# Design review: a minibinder against a DUF1801 protein

The target was a bacterial DUF1801 domain-containing protein, possibly a single domain of it.

Target sequence: MQEFKADNIDQYIALFSPEVQKRLSEIREMVHEQVPGVEETIKYNMPTFFLQGNLLHFAAYKNHIAMYPAPGGDSALAKEIEPYIKGKSTLQFPLKNDLPYDLIRKIIIALVRDHKSRHQIKNQVS

Starting binder, 81 residues: EEEEEEEEEERRELFRLLRALAARVEEIRDPAMRRYFRALIRRLARDLAAGSAEFTPDDGFAYYANLFFKAEEELEAERRQ

In silico complex, binder last:
């Protein structure tokens, strides 16, 4: 039985198997690629990226990795993410399958766009 | 207005979800784990009731979902013992 005891994303990732660690690290890397200057934190024992407000959350569970929230956006992205939507605002990626890295990158980009429109953040991407 | 009413309904739904989770957590046999989840659920309920602008409906749902999945994993592990 394992308690939720991680003070940062490094410690959080270390709680999991090597294969889950790899997937969590790849998502983490993609977020930093898309969002220069994003901050890492833990909120309610969950990995959180912060840039003038919560940008997104992610976590690993026994059988899947989740990302929150699901992005708004164009109808093409909505169709692509539909198989991964669970409930109102959760994206779930089963561990039995490879992560859809190209899709996750599109998701992060859409979340950044939604976030910037709410917060009027300057785009500093090269 | 309409947007404010939608956010209030989302908050009410989250409270319903939290009440259901609180009942589910009472089924956990490990007292330390039960206390752990109770504390986080109570904290989330207080933060949700406070209505902080920094606490969006999406954040509230994400925090609830994380607690839900972790509590269900604990219950599953205990059932296998």
């Amino acid at each position: 039985m394992q308690e939720f005891k991680a003070d940062n994303i490094d410690q959080y990732i270390a709680l999991f198997s090597p294969e889950v660690q790899k997937r969590l690290s790849e998502i983490r890397e993609m977020v930093h690629e898309q969002v220069p200057g994003v901050e890492e934190t833990i909120k309610y024992n969950m990995p959180t990226f912060f840039l003038q407000g919560n940008l997104l959350h992610f976590a690993a569970y026994k059988n899947h990795i989740a990302m929150y929230p699901a992005p708004g956006g164009d109808s093409a992205l909505a169709k692509e993410i539909e198989p991964y939507i669970k409930g109102k605002s959760t994206l779930q990626f089963p561990l039995k399958n490879d992560l859809p890295y190209d899709l996750i990158r599109k998701i992060i980009i859409a979340l950044v766009r939604d976030h910037k429109s709410r917060h009027q953040i300057k785009n500093q991407v090269s | 207005e309409e947007e404010e009413e939608e956010e209030e309904e989302e908050r009410r739904e989250l409270f319903r979800l939290l009440r259901a989770l609180a009942a589910r957590v009472e089924e956990i046999r490990d007292p330390a784990m039960r206390r752990y989840f109770r504390a986080l659920i109570r904290r989330l309920a207080r933060d949700l009731a406070a209505g902080s602008a920094e606490f969006t409906p999406d954040d509230g749902f994400a925090y609830y979902a994380n607690l839900f999945f972790k509590a269900e994993e604990e219950l599953e592990a205990e059932r296998r013992q």

The target's site combined strand residues, including M46, H57, Y61 and Y68, with loop residues such as F4, Y44, N54 and K62. The binder faced it mainly with helices 2 and 3. Every structure and outcome here came from prediction, not experiment.

## Design 1

The binder took F to Y at position 55, D to S at 58 and D to E at 59. F55 had rested on target Y44 and D58 on P69, while D59 hydrogen-bonded to N54 and H57. In silico, affinity fell far below that of the start, which remained the incumbent. The pose shifted, S58 lost contact, and E59 kept N54 but not H57, perhaps being too long to bridge them.

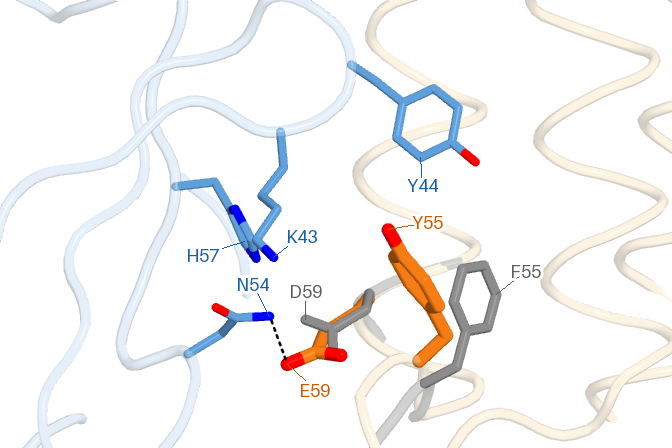
D59E and F55Y near target Y44, N54 and H57, with old side chains gray, new ones orange and target residues blue. These views use one predicted model apiece and draw its polar contacts as dashes; a bond that most other predictions lack is treated as absent in the text.

## Design 2

The mutations were A to R at position 32, K to L at 70 and E to D at 73. A32 had no stable contact, K70 lay against target F4 and Y61, and E73 touched Y61 and hydrogen-bonded to K62's backbone. Predicted binding was enhanced, making this the incumbent. D73 kept that bond, L70 sat on Y61, and R32 made no lasting contact here. Leucine may suit the aromatic surface better than lysine, though no mutation was isolated.

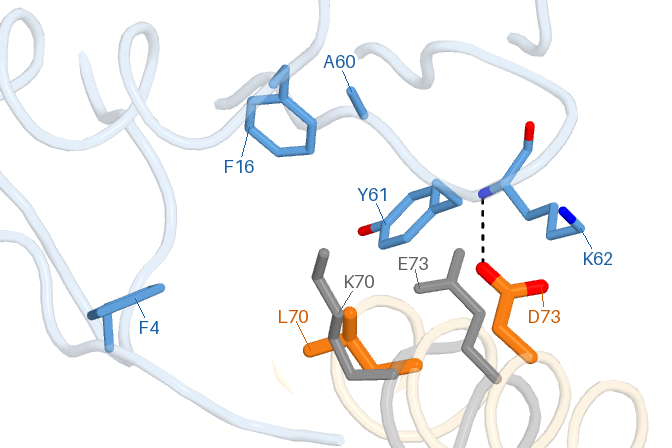
E73D and K70L near target F4, Y61 and K62.

## Design 3

L became A at position 44, and F became H at 61. The leucine had contacted target Y44, the phenylalanine K88 and S89. As a result, modelled affinity held, and the incumbent stayed. A44 still met Y44 and H61 still met K88, apparently enough here.

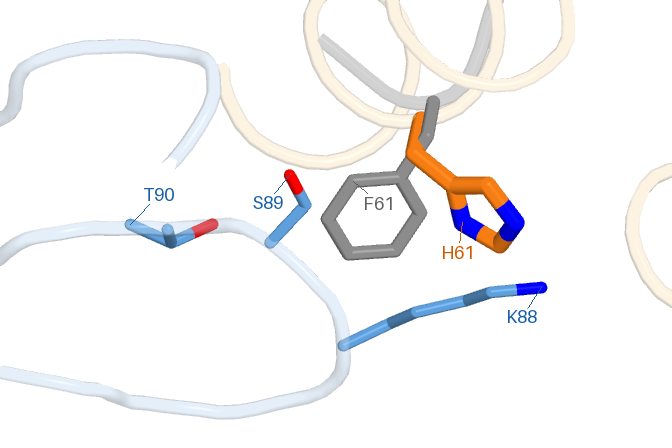
F61H near target K88, S89 and T90.

## Design 4

This design carried E to D at position 13, D to S at 59 and F to Q at 61. E13 had grazed target K88, D59 bonded to N54 and H57, and F61 lay on K88 and S89. No effect on affinity was expected, and the incumbent stood. D13 and Q61 lost contact, but S59 retained its hydrogen bonds, suggesting that they mattered more than charge there.

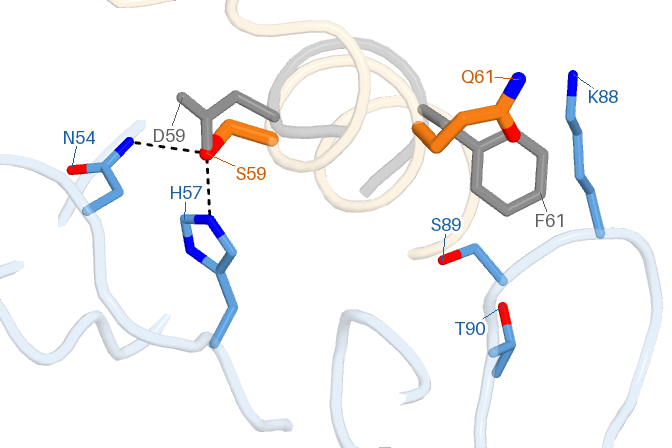
D59S and F61Q near target N54, H57 and K88.

## Design 5

The binder took E to K at position 54, Y to E at 63 and A to G at 65. E54 had formed a salt bridge with target K43, and A65 touched Y68. Y63 had nestled among K43, Y44, M46 and H57, hydrogen-bonding to N54. The variant was predicted to underperform the incumbent and was dropped. The bridge vanished, E63 reached only Y44, and G65 scarcely touched anything. Lost packing and glycine's poor helix propensity were both plausible causes.

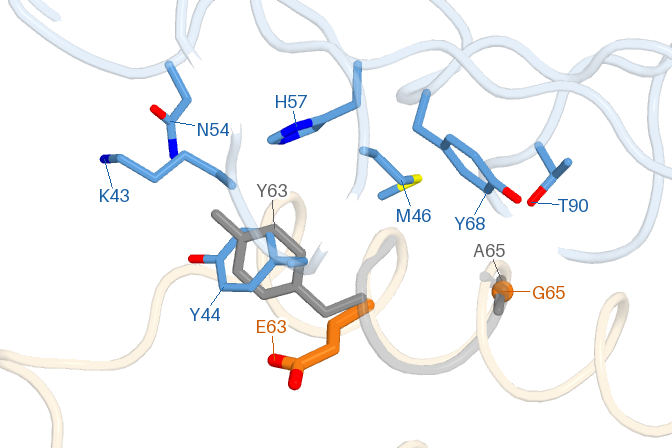
Y63E and A65G near target Y44, M46, H57 and Y68.

## Design 6

Y became S at position 36, D became Y at 58, and Y became M at 63. Y36 had hydrogen-bonded to target N45, D58 touched P69, and Y63 filled the patch around M46. Computed affinity declined, so the incumbent stayed. S36 and Y58 made only glancing contacts. M63 preserved the packing but lacked the hydroxyl that bonded to N54, which may have contributed.

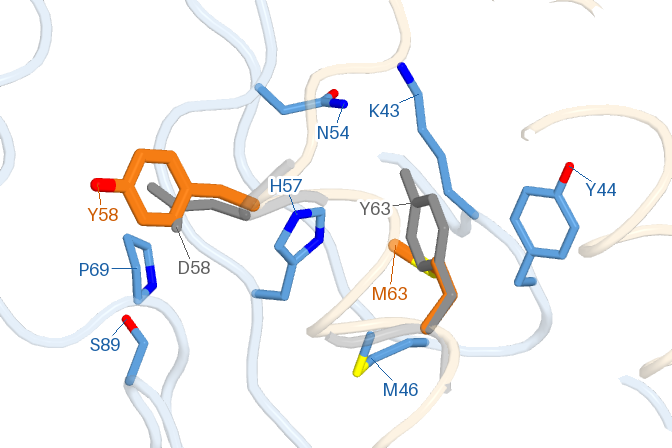
Y63M and D58Y near target M46, N54, H57 and P69.

## Design 7

The mutations were D to Y at position 30 and N to H at 66. D30 had no regular target contact. N66 lay against target M46 and Y61, hydrogen-bonding to Y61 and the Y44 backbone. In silico, affinity improved, and this became the incumbent. H66 kept those interactions, and binder R43 gained a backbone hydrogen bond to target Y44. A polar ring may fill this spot better, although Y30, still without contact, could have helped indirectly.

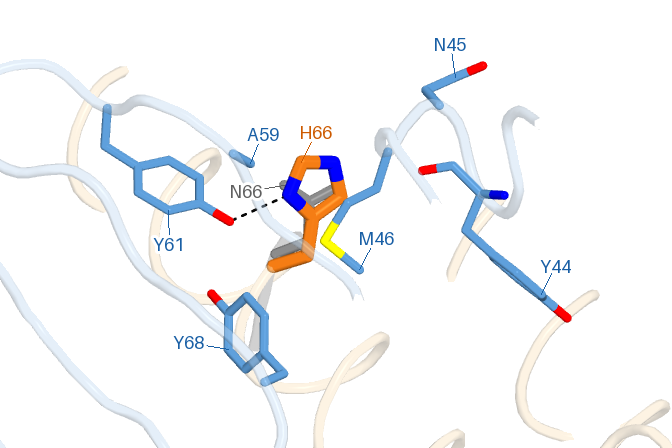
N66H near target Y44, M46 and Y61.

## Design 8

H became M at position 66, and E became Q at 76. H66 had bonded to target Y44 and Y61, while E76 just brushed K62. Severe impairment of binding was predicted, and the design was dropped. No reliable pose emerged, so contacts could not be read. Methionine's inability to replace the histidine's hydrogen bonds was a likely cause.

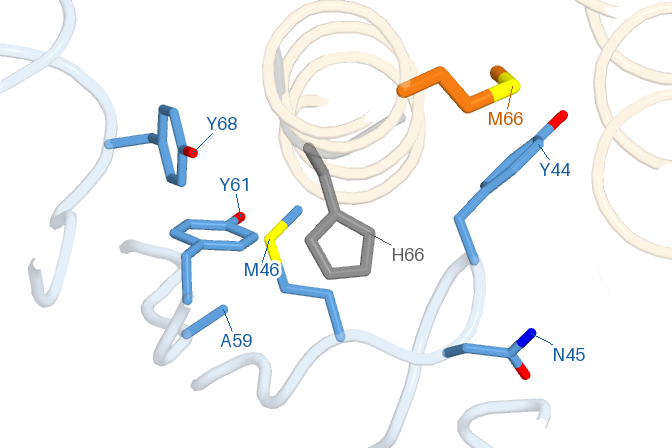
H66M, overlaid on the earlier pose, near target Y44, M46 and Y61.

## Design 9

This design carried M to F at position 33 and L to A at 44, where the old residues had met target M1 and Y44 respectively. Modelled affinity decreased sharply, leaving the incumbent in place. The pose moved, neither new residue made stable contact, and helix 2 lost bonds to target Y44 and N45. Since design 3 tolerated A44, suspicion fell on F33 or the combination.

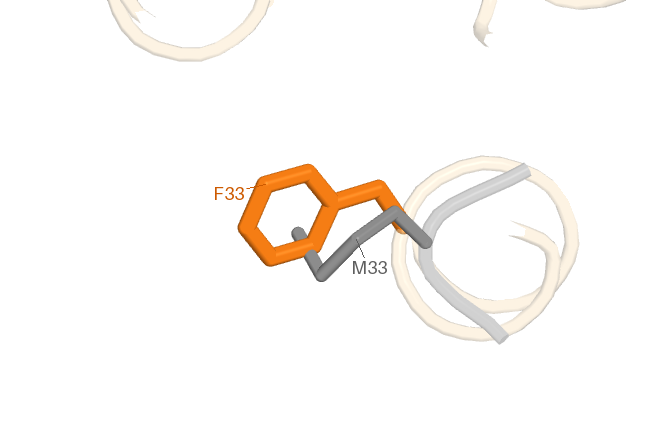
M33F, with the old binder overlaid on the new pose.

## Design 10

The binder took R to A at position 43 and Y to H at 63. R43 had lain against target Y44, bonding through the backbone, and Y63 spanned K43, Y44, M46, N54 and H57. The predicted effect was detrimental, and the incumbent stood. A43 kept only its packing, and H63 lost N54 and H57, probably through shorter reach.

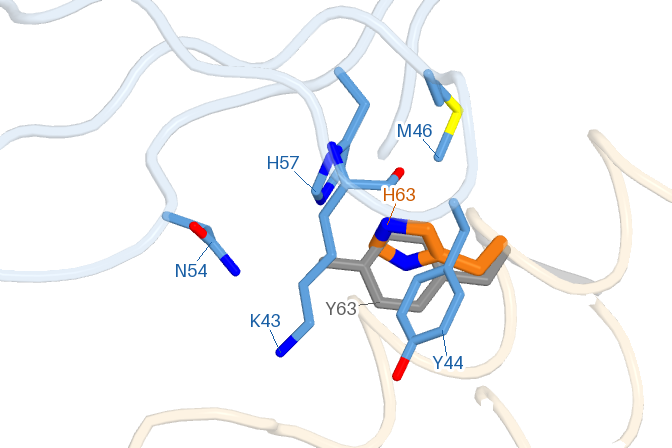
Y63H near target M46, N54 and H57.

## Design 11

The mutations were L to Y at position 70, D to Y at 73 and E to I at 74. L70 now contacted target F4 and Y61, D73 bonded to K62's backbone, and E74 touched M1. The variant was predicted to trail the incumbent badly and was discarded. Y70 lost Y61, Y73 lost the hydrogen bond, and I74 hardly reached M1. The added bulk may have unseated helix 3.

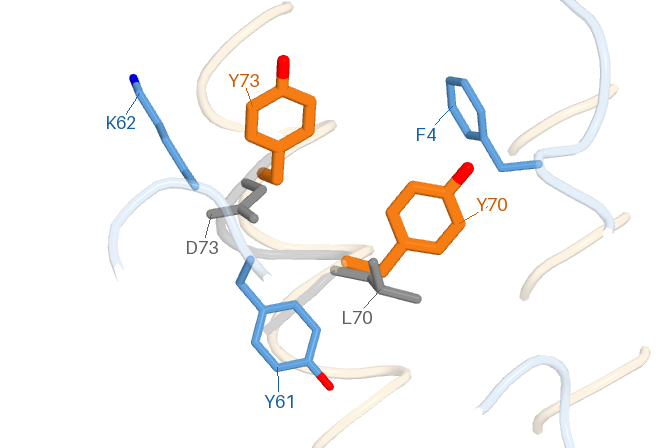
L70Y and D73Y near target F4, Y61 and K62.

## Design 12

R became N at position 32, E became Q at 54, and D became G at 58. In the incumbent, R32 formed a salt bridge with target E3, E54 skimmed K43 and N54, and D58 touched P69. Computed affinity declined steeply, so nothing was kept. N32 and G58 lost contact, and Q54 only skimmed N54. Losing the charge pair plausibly compounded a loosening of helix 3 by glycine.

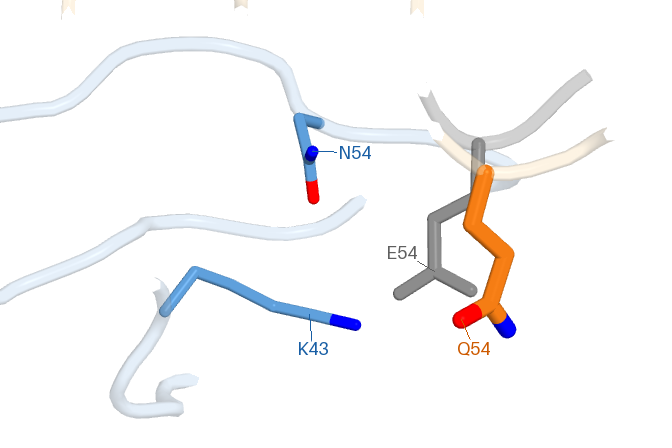
E54Q near target K43 and N54.

## Design 13

This design carried L to R at position 44 and A to I at 65. L44 had rested on target Y44, A65 on Y68. In silico, affinity fell far below the incumbent's, which kept its place. The binder shifted, with R44 out of contact and I65 against Y44 instead. Isoleucine may have been too bulky beside Y68.

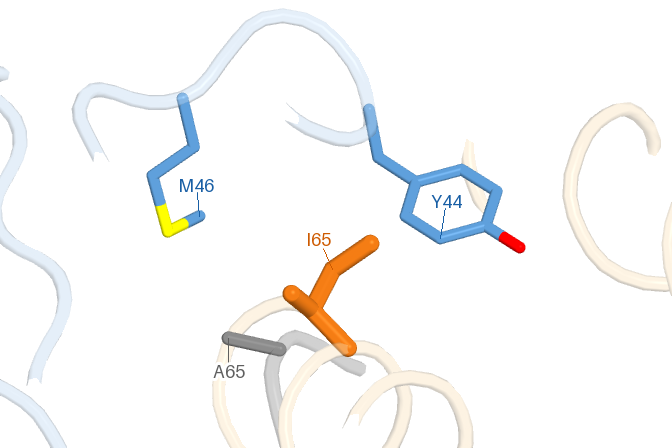
A65I near target Y44 and M46, with the old binder overlaid on the new pose.

## Design 14

The binder took L to F at position 44 and D to K at 73. L44 had contacted target Y44, and D73 the K62 backbone. A large impairment was predicted, and the design was dropped. F44 still met Y44, but K73 lost contact and binder L70 left target Y61. Repulsion between K73 and target K62 was a plausible reason.

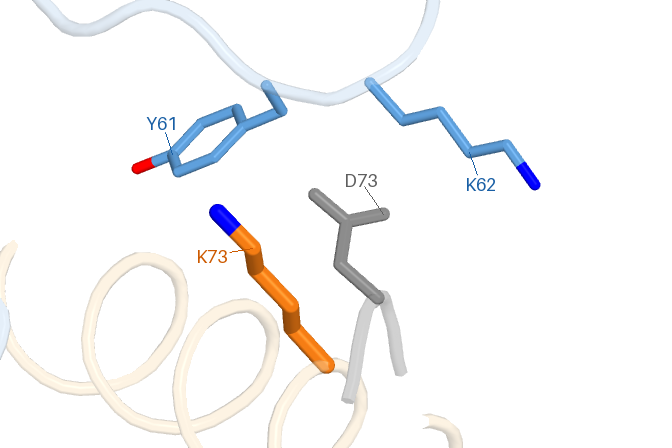
D73K near target Y61 and K62.

## Design 15

The mutations were R to G at position 32, L to W at 44 and L to M at 70. R32 had paired with target E3, L44 touched Y44, and L70 touched F4 and Y61. Modelled affinity decreased, and the incumbent stayed. W44 kept Y44, but the salt bridge disappeared and M70 lost F4, either of which could have been costly.

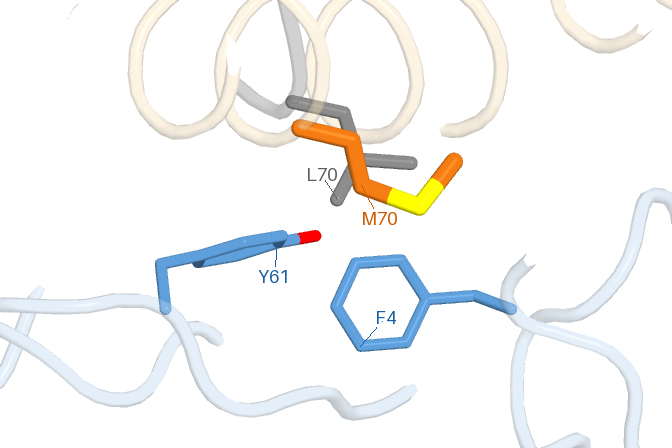
L70M near target F4 and Y61.

## Design 16

D became G at position 58, and E became Y at 74. D58 had touched target P69, E74 target M1. The expected effect on affinity was detrimental, so neither was kept. G58 lost contact, and Y74 met M1 while binder M33 no longer did. Glycine may again have weakened helix 3.

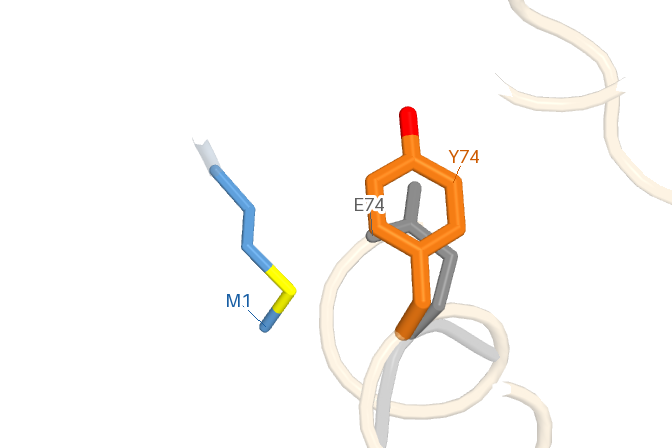
E74Y near target M1.

## Design 17

This design carried Y to F at position 36, L to E at 40 and E to D at 54. Y36 had hydrogen-bonded to target N45, L40 grazed Y44 and N45, and E54 grazed K43 and N54. The variant was predicted to match the incumbent, which stayed. E40 and D54 remained peripheral. F36 settled on target F4, perhaps offsetting the lost N45 bond and binder H66's lost bond to Y44.

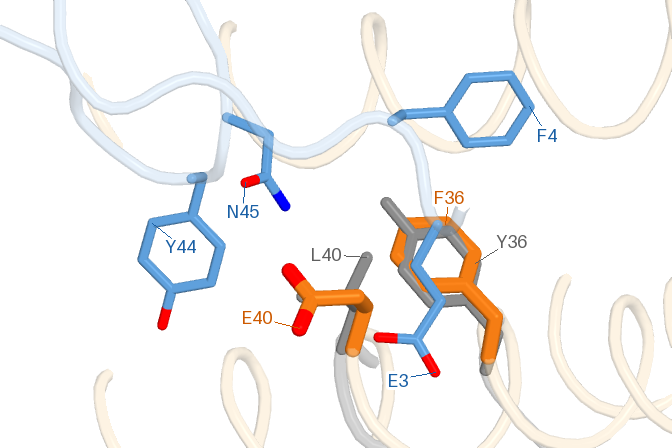
Y36F and L40E near target F4, Y44 and N45.

## What this target wants

Design 7 was the best overall, with a confidently modelled interface and far stronger predicted binding than the start. It combined Y30, R32, H66, L70 and D73.

Final sequence: EEEEEEEEEERRELFRLLRALAARVEEIRYPRMRRYFRALIRRLARDLAAGSAEFTPDDGFAYYAHLFFLAEDELEAERRQ

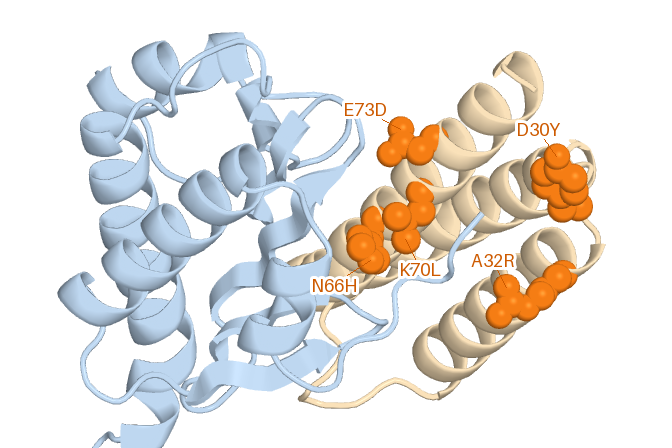
The final complex, with the target pale blue, the binder pale orange and mutated side chains as orange spheres.

Mutations always came in groups, so individual preferences remained inferences. On binder helix 3, the predictions favored tyrosine at 63, packing around target M46 and bonding to N54, and a polar ring at 66, bonding to Y61. They favored a short hydrogen-bonding residue at 59 for target N54 and H57, alanine at 65 against Y68, leucine at 70 against F4 and Y61, and aspartate at 73 beside K62. Binder F69 lay across target Y61, H64, T90 and Q92 but was never varied.

On helix 2, they favored arginine at 32 opposite target E3, and R43, L44 and D47 around target Y44. Binder positions 40 and 61 appeared permissive. The predictions weighed against designs with glycine at 58 or 65, larger residues at 44 or 65, methionine at 66, replacements for Y63, or lysine or tyrosine at 73.